Antibody changes at an interface with a Campylobacter beta-lactamase

Target, a Campylobacter beta-lactamase (possibly a single domain), whose residues appear without a prefix: MRAVSRGEWANAVQYFTAACYNYNDNEAGSCKELGVIYEYGKGGAGPQRVKKNDALSKQAYAQCCKKSGGLMRECCKKVGK

Starting antibody Fv, with heavy (H:) and light (L:) chains each numbered sequentially: VH: QVQLVQSGGGLVKPGGSLRLSCAASGFTVSDAYMSWIRQAPGKGLEWVSDISAYSGTTEYADFVKGRLTISRDNVKNSMYLHMNSLRVEDTAVYYCARFRTDSVVWGQGTLVTVSA VL: EIVMTQSPGTLSLSPGETATLSCRASQMVFSLLIAWYQQRRGQAPRLLIYGGSKRATDTPDRFRGSGSGTDFILTISRLEPEDFAVYYCQYDLTSGFTFGQGTKLEIK

Predicted starting complex, target first:
């Protein structure tokens, strides 16, 4: 993802959120990336900073687990599944 | 022209069963995220169940688990809600809907009345 | 579990006025996943606003969605007679959709 490779974390979050909640596919990787970003926070103090947010992280991991049909175990473990 | 046409409602006694039907046209039902949403008389909207595009992963509201089952039939291009062990509190208009990011297509609603 | 709480329950206004309808989430939510629906009596709901602030097809520009975090607002400017209806906010949960309980906008 070009935004991530350039450290554009706020832009990356918008892309991953749209992709994660795309009703037309079962692509779960964007949900995982979104979960990771909010689990740890990214971008330091810069203008592309995304602060850690456990509520949003858990929501993203839950979607990851669901979209993967339970096959992405790293996501499912994050939400006790 | 995308359209959802519902059928199968009616009056049933507590403990009874019904099957609600939602026939789709203008799109393939298995390519879409489909939901059942209900509305008791004079009350708000309440999510019942959904079925995901392609994989067909299902989810159910806690109040309906074990009694209602969502399914789809790609030959008839239809979605169903199989309702068992019905209770008076299940009385509602049931809507089927196709959800997309920027649009929702609703069926016309089907009344289910559960009364002794 | 995420609960969406709408206020007020009923709002009484006249045509031409501006309505402000509130929707509060019980925890932080993705604003991109907030939607607003209009339901006129005897009809199926109609999507008005998606993505927190984007107008759906055929939604008049007097309807505006805003907010972030836990607090979301639907503003309806220059109320028309057809705008007197029930409005629901909605959040897209992994375990299904959560609707607010609705705000009834009625003519004074």
């Amino acid at each position: 993802m070009r935004a991530v490779s350039r450290g554009e974390w706020a832009n990356a979050v918008q892309y991953f959120t749209a992709a994660c909640y795309n009703y037309n596919d079962n692509e779960a990787g964007s949900c995982k990336e979104l979960g990771v970003i909010y689990e740890y926070g990214k971008g330091g103090a810069g203008p592309q900073r995304v602060k850690k947010n456990d509520a949003l992280s858990k929501q993203a991991y839950a979607q990851c687990c669901k979209k993967s049909g339970g096959l992405m175990r790293e996501c499912c473990k994050k939400v006790g599944k | 022209q995308v359209q959802l046409v519902q059928s199968g409602g009616g009056l049933v006694k507590p403990g009874g069963s019904l099957r609600l039907s939602c026939a789709a046209s203008g799109f393939t039902v298995s390519d879409a995220y489909m939901s059942w949403i209900r509305q008791a008389p004079g009350k708000g909207l309440e999510w019942v169940s959904d079925i995901s595009a392609y994989s067909g992963t299902t989810e159910y509201a806690d109040f309906v688990k074990g009694r209602l089952t969502i399914s789809r039939d790609n030959v008839k291009n239809s979605m169903y809600l199989h309702m068992n062990s019905l209770r008076v509190e299940d009385t509602a208009v049931y809507y089927c809907a196709r959800f997309r990011t920027d649009s929702v297509v609703w069926g016309q609603g089907t009344l289910v009345t559960v009364s002794a | 579990e995420i609960v969406m709480t709408q206020s007020p329950g009923t709002l009484s206004l006249s045509p031409g006025e501006t309505a402000t309808l509130s929707c509060r989430a019980s925890q932080m939510v993705f604003s991109l996943l907030i939607a607003w629906y209009q339901q006129r009596r005897g009809q199926a709901p109609r999507l008005l606003i998606y993505g927190g602030s984007k107008r759906a097809t055929d939604t008049p520009d007097r309807f505006r969605g805003s907010g972030s975090g836990t607090d979301f607002i639907l503003t309806i400017s220059r109320l028309e007679p057809e705008d007197f209806a029930v409005y629901y906010c909605q959040y897209d949960l992994t375990s299904g959709f959560t609707f607010g309980q609705g705000t009834k906008l009625e003519i004074k």

Every structure and binding change described here was predicted by computation rather than observed in an experiment.

1. Changing H:tyrosine 33 to phenylalanine, H:glutamate 59 to arginine and L:leucine 33 to phenylalanine was predicted to be a major setback. No reliable complex emerged. H:Tyr33 had packed against Tyr23 and hydrogen-bonded to Lys66, H:Glu59 had rested on Lys66, and L:Leu33 on Tyr21. Removing a hydroxyl and placing a positive charge beside the lysine could both have hurt, as could crowding Tyr21.

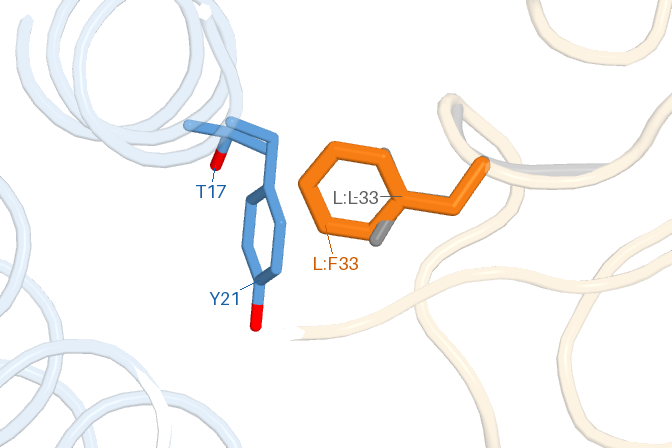
L:Leu33 to Phe, overlaid on the earlier pose near Thr17 and Tyr21, with the old side chain gray, the new one orange and target residues blue. Throughout, dashed lines are the polar contacts of just the one model drawn; the text goes by what most predictions agree on, which may be fewer bonds.

2. With L:phenylalanine 30 to glutamine, L:leucine 32 to serine and L:threonine 94 to glutamate engineered in, the target was expected to find the antibody a far looser partner. The binding geometry was again uncertain. In CDR-L1, L:Phe30 had lain against Thr17, Tyr21, Leu34, Tyr38 and Leu56, and L:Leu32 against Thr17 and Ala18. Polar replacements probably suited this largely hydrophobic, helical surface poorly, although disturbing the hydrogen bonds from L:Thr94 to Gln63 and Lys66 may also have mattered.

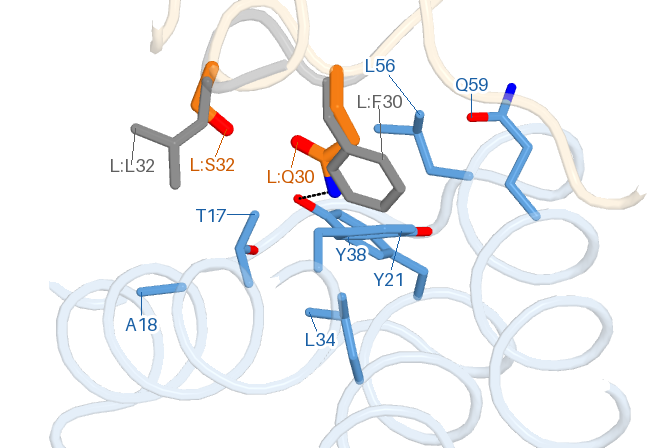
L:Phe30 to Gln and L:Leu32 to Ser, near Thr17, Ala18, Tyr21 and Leu56.

3. On changing H:tyrosine 33 to phenylalanine and L:tyrosine 91 to alanine, predicted affinity fell sharply. The complex could not be placed with confidence. Both changes removed hydrogen-bonding hydroxyls, from residues that had bonded to Lys66 and Gln59 respectively, and alanine also gave up the ring that had leaned on Gln59. Either loss could have been responsible.

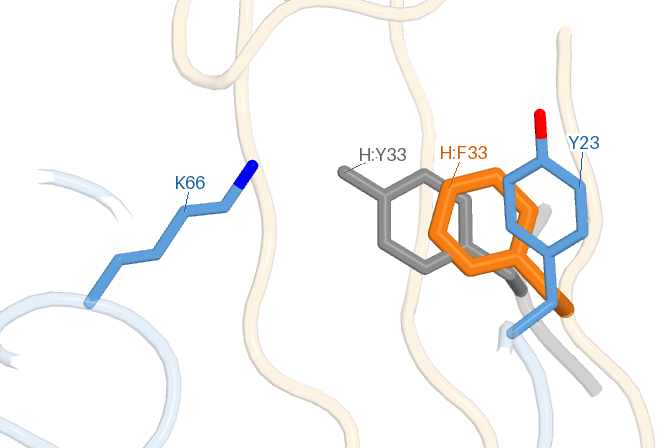
H:Tyr33 to Phe, beside Tyr23 and Lys66.

4. Changing L:phenylalanine 30 to lysine was computed to be a severe setback. This change alone left the design without a dependable pose. A flexible, charged chain was presumably a poor substitute for a flat ring among Tyr21, Leu34, Tyr38 and Leu56, marking the position as a likely anchor.

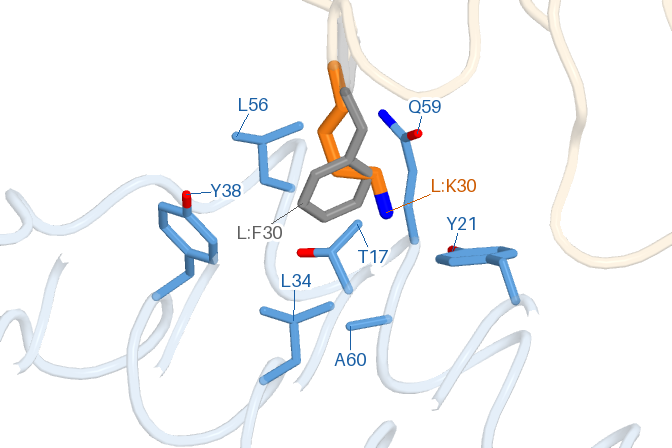
L:Phe30 to Lys, overlaid on the earlier pose among Tyr21, Leu34, Tyr38 and Leu56.

5. With H:tyrosine 54 to asparagine and L:aspartate 92 to arginine built in, the target was predicted to find the antibody a far tighter partner. This design became the current lead, though its contacts did not explain the gain. H:Tyr54 had packed on Asp25, whereas asparagine only grazed Asn24. In CDR-L3, L:Asp92 had packed and hydrogen-bonded with Tyr23, whereas arginine merely brushed Tyr21 and Tyr23. L:Ile2 reached Gln59, but backbone hydrogen bonds involving H:Ala53 and L:Thr94 disappeared.

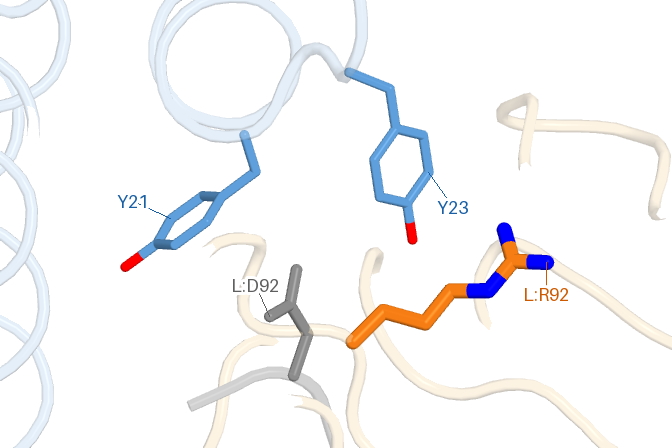
L:Asp92 to Arg, beside Tyr21 and Tyr23.

6. After changes of H:alanine 53 to tryptophan, H:phenylalanine 99 to tryptophan and L:arginine 92 to phenylalanine, modelled affinity dropped steeply. H:Trp53 spread over Tyr23, Asp25, Asn26 and Lys67, where alanine had only skimmed Tyr23, and L:Phe92 also settled on Tyr23. However, H:Trp99 lost most of its predecessor's contact with that tyrosine, and H:Glu59 stopped packing on Lys66. The enlarged rings may have competed for room around Tyr23.

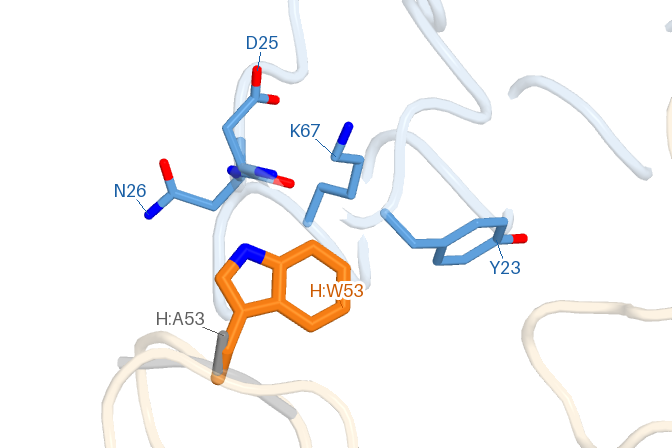
H:Ala53 to Trp, with the earlier binder overlaid on the new pose, near Tyr23, Asp25, Asn26 and Lys67.

7. Changing H:glutamate 59 to leucine, L:arginine 92 to aspartate and L:phenylalanine 97 to glutamine was predicted to be a large step backward. Leucine still touched Lys66 but could not keep the salt bridge that glutamate made in the current lead. L:Gln97 gave up a light contact with Tyr23, and L:Leu32 left Ala18. The restored aspartate regained its packing and hydrogen bond with Tyr23, which was evidently insufficient to compensate.

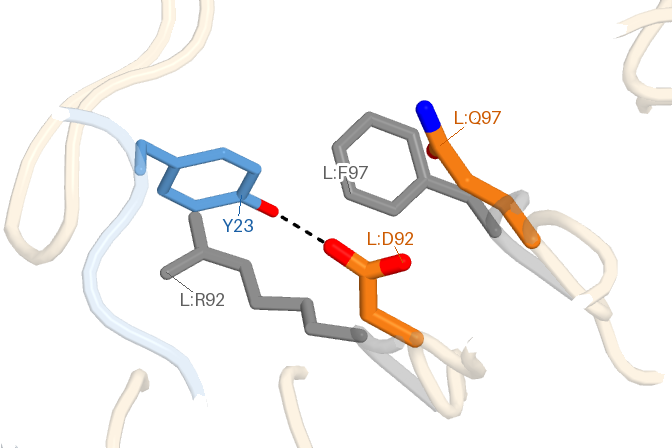
L:Arg92 to Asp and L:Phe97 to Gln, around Tyr23.

8. Given H:asparagine 54 to isoleucine and L:valine 29 to isoleucine, the target was expected to find the antibody a looser partner. Both positions stayed peripheral: H:Ile54 brushed Asp25 instead of Asn24, and L:Ile29 skimmed Leu56 and Gln59 as valine had. L:Thr94 even recovered a backbone hydrogen bond to Lys66, so the contacts offered no clear reason for the decline.

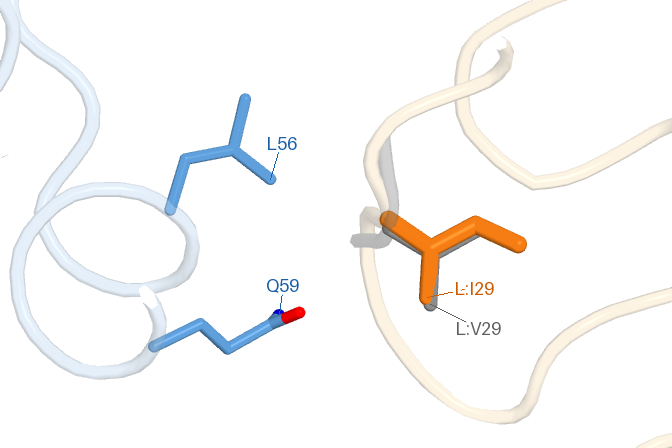
L:Val29 to Ile, near Leu56 and Gln59.

9. With the change of L:leucine 33 to asparagine, predicted affinity decreased. Asparagine still lay against Tyr21, but neighboring L:Leu32 lost its packing on Ala18. A polar amide probably covered the aromatic ring less favorably than leucine and may have unsettled the adjoining part of CDR-L1.

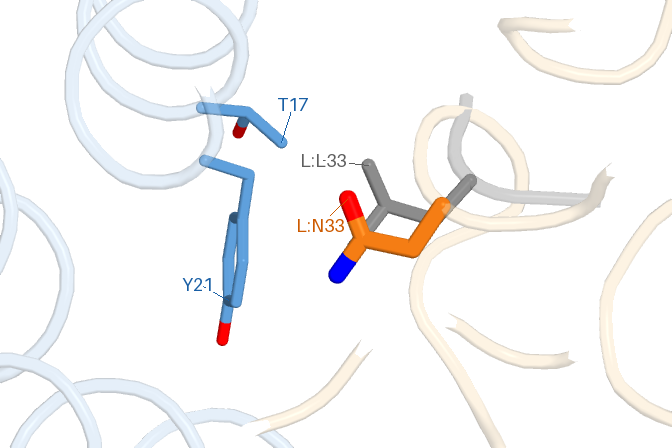
L:Leu33 to Asn, beside Thr17 and Tyr21.

10. Changing H:serine 55 to arginine was predicted to be an improvement, and the design became the current lead. In the preceding lead, this CDR-H2 serine had made no lasting contact. Arginine packed against Asp25, formed a salt bridge and a backbone hydrogen bond with it, and also bonded to the backbone of Lys67. Its length and positive charge plausibly let it engage an acidic loop residue that serine had left unused.

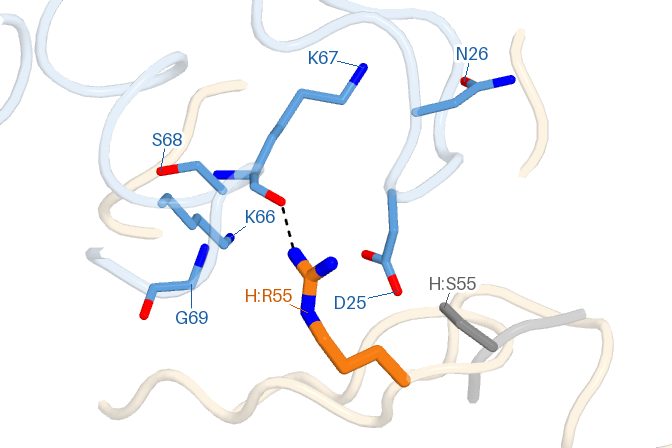
H:Ser55 to Arg, near Asp25, Asn26 and Lys67.

11. With H:glycine 56 to arginine, L:phenylalanine 30 to isoleucine and L:arginine 92 to isoleucine introduced, the target was predicted to find the antibody a much weaker partner. L:Ile30 kept Tyr21 and Leu56 but no longer packed on Thr17, Leu34 or Tyr38. L:Ile92 traded a hydrogen bond with Tyr23 for packing on Tyr21. H:Arg56 only grazed Asn26, while H:Arg55 lost its salt bridge to Asp25. New contacts from L:Leu32 and L:Leu33 apparently could not offset these losses.

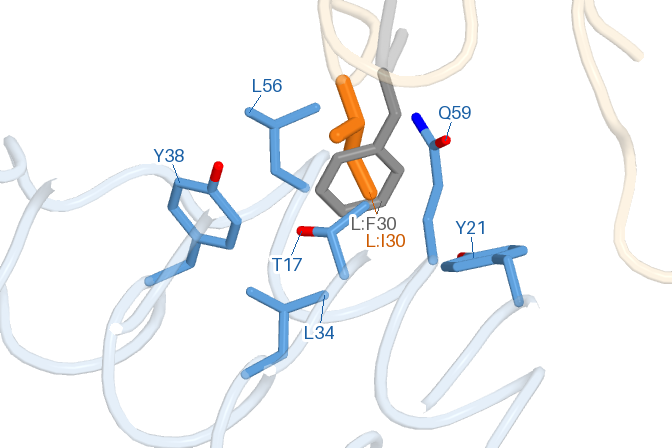
L:Phe30 to Ile, among Thr17, Tyr21, Leu34, Tyr38 and Leu56.

12. On changing H:serine 52 to asparagine and L:phenylalanine 30 to histidine, computed affinity fell heavily. H:Asn52 lost the hydrogen bond that serine made to Asp25 in the current lead. Histidine preserved most of the phenylalanine's contacts but not the one with Leu34. Its smaller, more polar ring may have filled the hydrophobic site less well, though the two effects could not be separated.

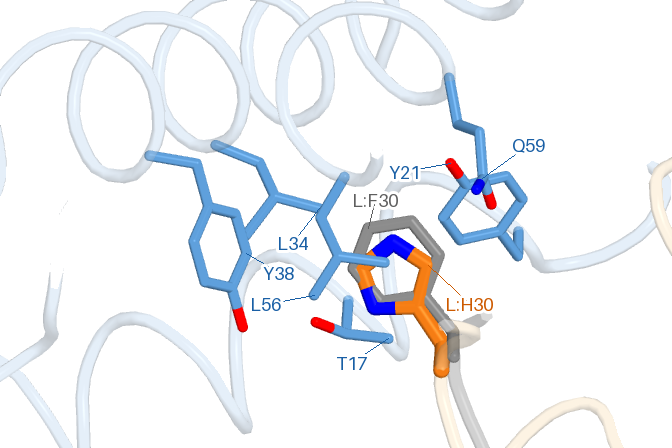
L:Phe30 to His, among Thr17, Tyr21, Leu34, Tyr38 and Leu56.

13. Changing H:glycine 56 to threonine, H:phenylalanine 99 to tryptophan and L:threonine 94 to asparagine was computed to be an improvement, and all were carried into a new current lead. L:Asn94 kept the threonine's packing on Gln63 and backbone bond to Lys66, and added hydrogen bonds to Tyr21 and the Gln59 backbone. An amide, able to both donate and accept, plausibly suited this polar spot, but was not tested alone. In CDR-H3, H:Trp99 packed on Tyr23, unlike in design 6, while H:Thr56 made no persistent contact. L:Phe30 also gained packing on Gln59, and L:Arg92 on Tyr23.

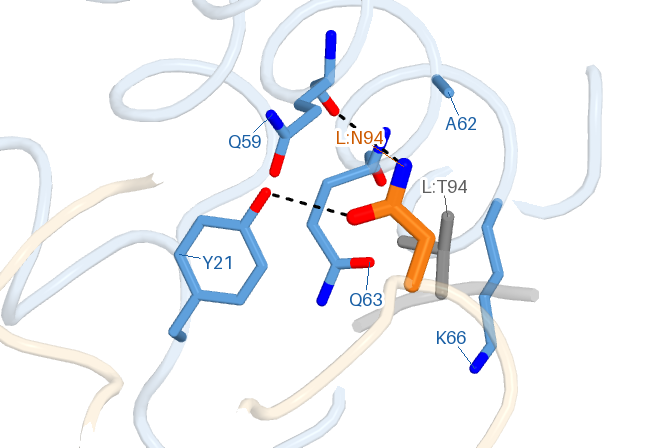
L:Thr94 to Asn, near Tyr21, Gln59, Gln63 and Lys66.

14. With H:arginine 55 to tryptophan, L:arginine 92 to phenylalanine and L:asparagine 94 to tyrosine engineered in, the target was expected to find the antibody a far looser partner. H:Trp55 lost hold of Asp25. L:Phe92 stayed on Tyr23 but lacked the arginine's hydrogen bond to the Tyr21 backbone. L:Tyr94 lay along Gln63, Lys66 and Lys67 without any of the asparagine's hydrogen bonds. Aromatic bulk seemed a poor exchange for these polar interactions.

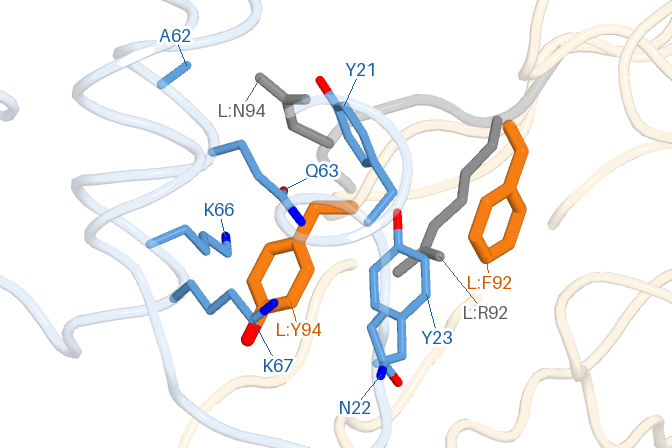
L:Asn94 to Tyr and L:Arg92 to Phe, near Tyr21, Tyr23, Gln63 and Lys66.

15. After the change of L:tyrosine 91 to arginine, predicted affinity decreased greatly. The hydrogen bond to Gln59 vanished, and arginine found no stable partner. Packing was also lost between L:Met28 and Leu56, L:Phe30 and Gln59, and L:Arg92 and Tyr23, suggesting that the tyrosine helped position the surrounding light-chain loops. Heavy-chain gains at Lys66, including a salt bridge from H:Asp50, did not make up the difference.

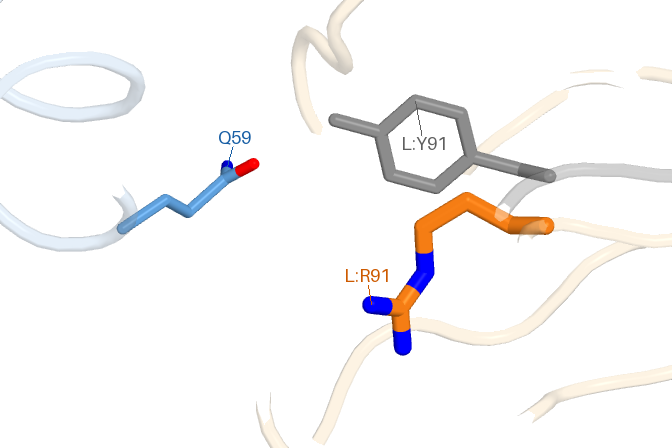
L:Tyr91 to Arg, beside Gln59.

16. Changing L:leucine 32 to phenylalanine and L:leucine 33 to phenylalanine was predicted to be a major setback. No trustworthy arrangement of the complex was found. The leucines had fitted against Thr17, Ala18 and Tyr21, and larger, rigid rings may have been too bulky for that helix face. Design 1 had also carried L:Phe33, but neither design isolated it.

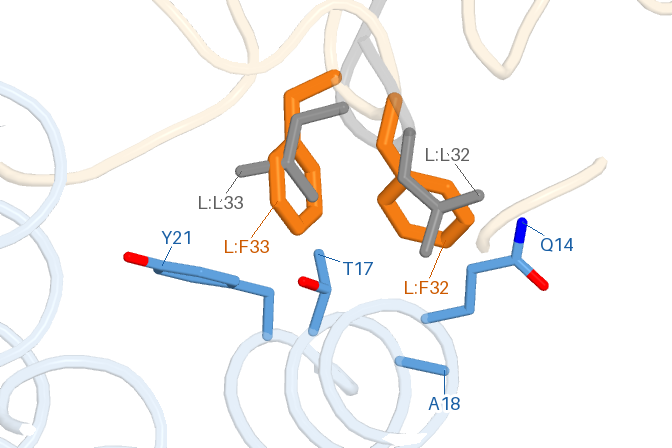
L:Leu32 to Phe and L:Leu33 to Phe, near Gln14, Thr17, Ala18 and Tyr21.

17. Given L:phenylalanine 97 to tyrosine, the target was predicted to find the antibody a looser partner. Phenylalanine had packed on Tyr23, whereas tyrosine made only glancing contact. L:Arg92 also lost its packing there, and L:Asn94 its hydrogen bond to Tyr21. The added hydroxyl may have been hard to accommodate, shifting CDR-L3.

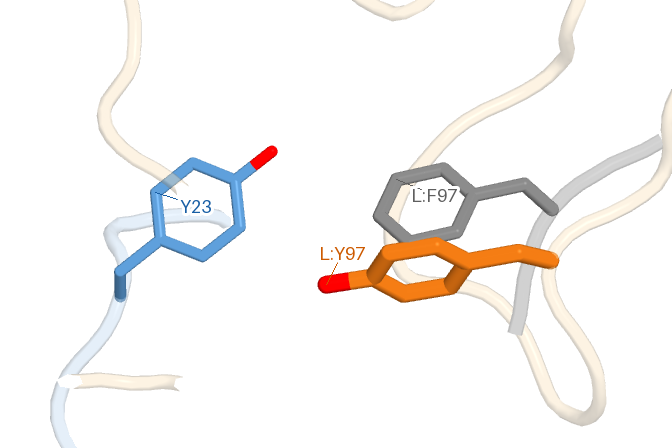
L:Phe97 to Tyr, beside Tyr23.

18. With changes of H:alanine 53 to asparagine, L:glutamine 27 to tyrosine and L:tyrosine 91 to threonine, modelled affinity fell sharply. H:Asn53 gained a hydrogen bond to the Tyr23 backbone, and L:Tyr27 remained marginal, as glutamine had been. L:Thr91 failed to reach Gln59, and L:Asn94 lost its bonds to Tyr21 and Gln59. Given design 15, removal of L:Tyr91 was the likeliest cause.

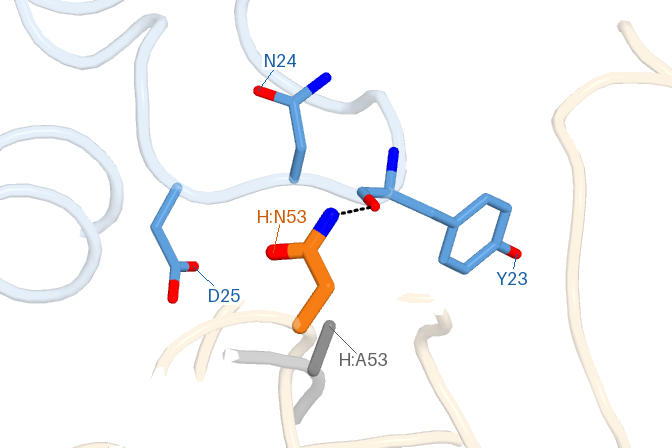
H:Ala53 to Asn, near Tyr23, Asn24 and Asp25.

Design 13 was the best overall, with a confidently modelled interface and far stronger predicted binding than the start. It carried H:Asn54, H:Arg55, H:Thr56, H:Trp99, L:Arg92 and L:Asn94.

Final sequence: VH: QVQLVQSGGGLVKPGGSLRLSCAASGFTVSDAYMSWIRQAPGKGLEWVSDISANRTTTEYADFVKGRLTISRDNVKNSMYLHMNSLRVEDTAVYYCARWRTDSVVWGQGTLVTVSA VL: EIVMTQSPGTLSLSPGETATLSCRASQMVFSLLIAWYQQRRGQAPRLLIYGGSKRATDTPDRFRGSGSGTDFILTISRLEPEDFAVYYCQYRLNSGFTFGQGTKLEIK

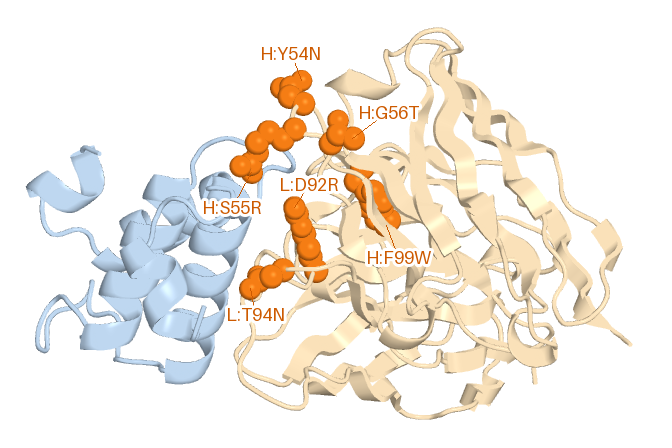
The whole final complex, with the target pale blue, the antibody pale orange and side chains that differ from the start as orange spheres.

On the target's helices, the predictions favored a hydrophobic CDR-L1, with L:Phe30 among Tyr21, Leu34, Tyr38 and Leu56, and leucines at L:32 and L:33 against Thr17, Ala18 and Tyr21. Around the loop residue Tyr23 they favored the rings of H:Tyr33 and L:Phe97, with either phenylalanine or tryptophan at H:99.

Beside these packed regions, they favored polar side chains of suitable reach: L:Tyr91 bonding to Gln59, L:Asn94 linking Tyr21 and Gln59, L:Arg92 at the Tyr21 backbone, and H:Arg55 against Asp25. The last was the only gain traced to a single change, although its salt bridge did not persist in the final model.

The clearest changes to avoid, each unfavorable alone in the predictions, were lysine at L:30, asparagine at L:33, arginine at L:91 and tyrosine at L:97. Every design that replaced L:Phe30 or L:Tyr91 fared far worse, and combinations adding several aromatic rings were also disfavored, even when they made new contacts.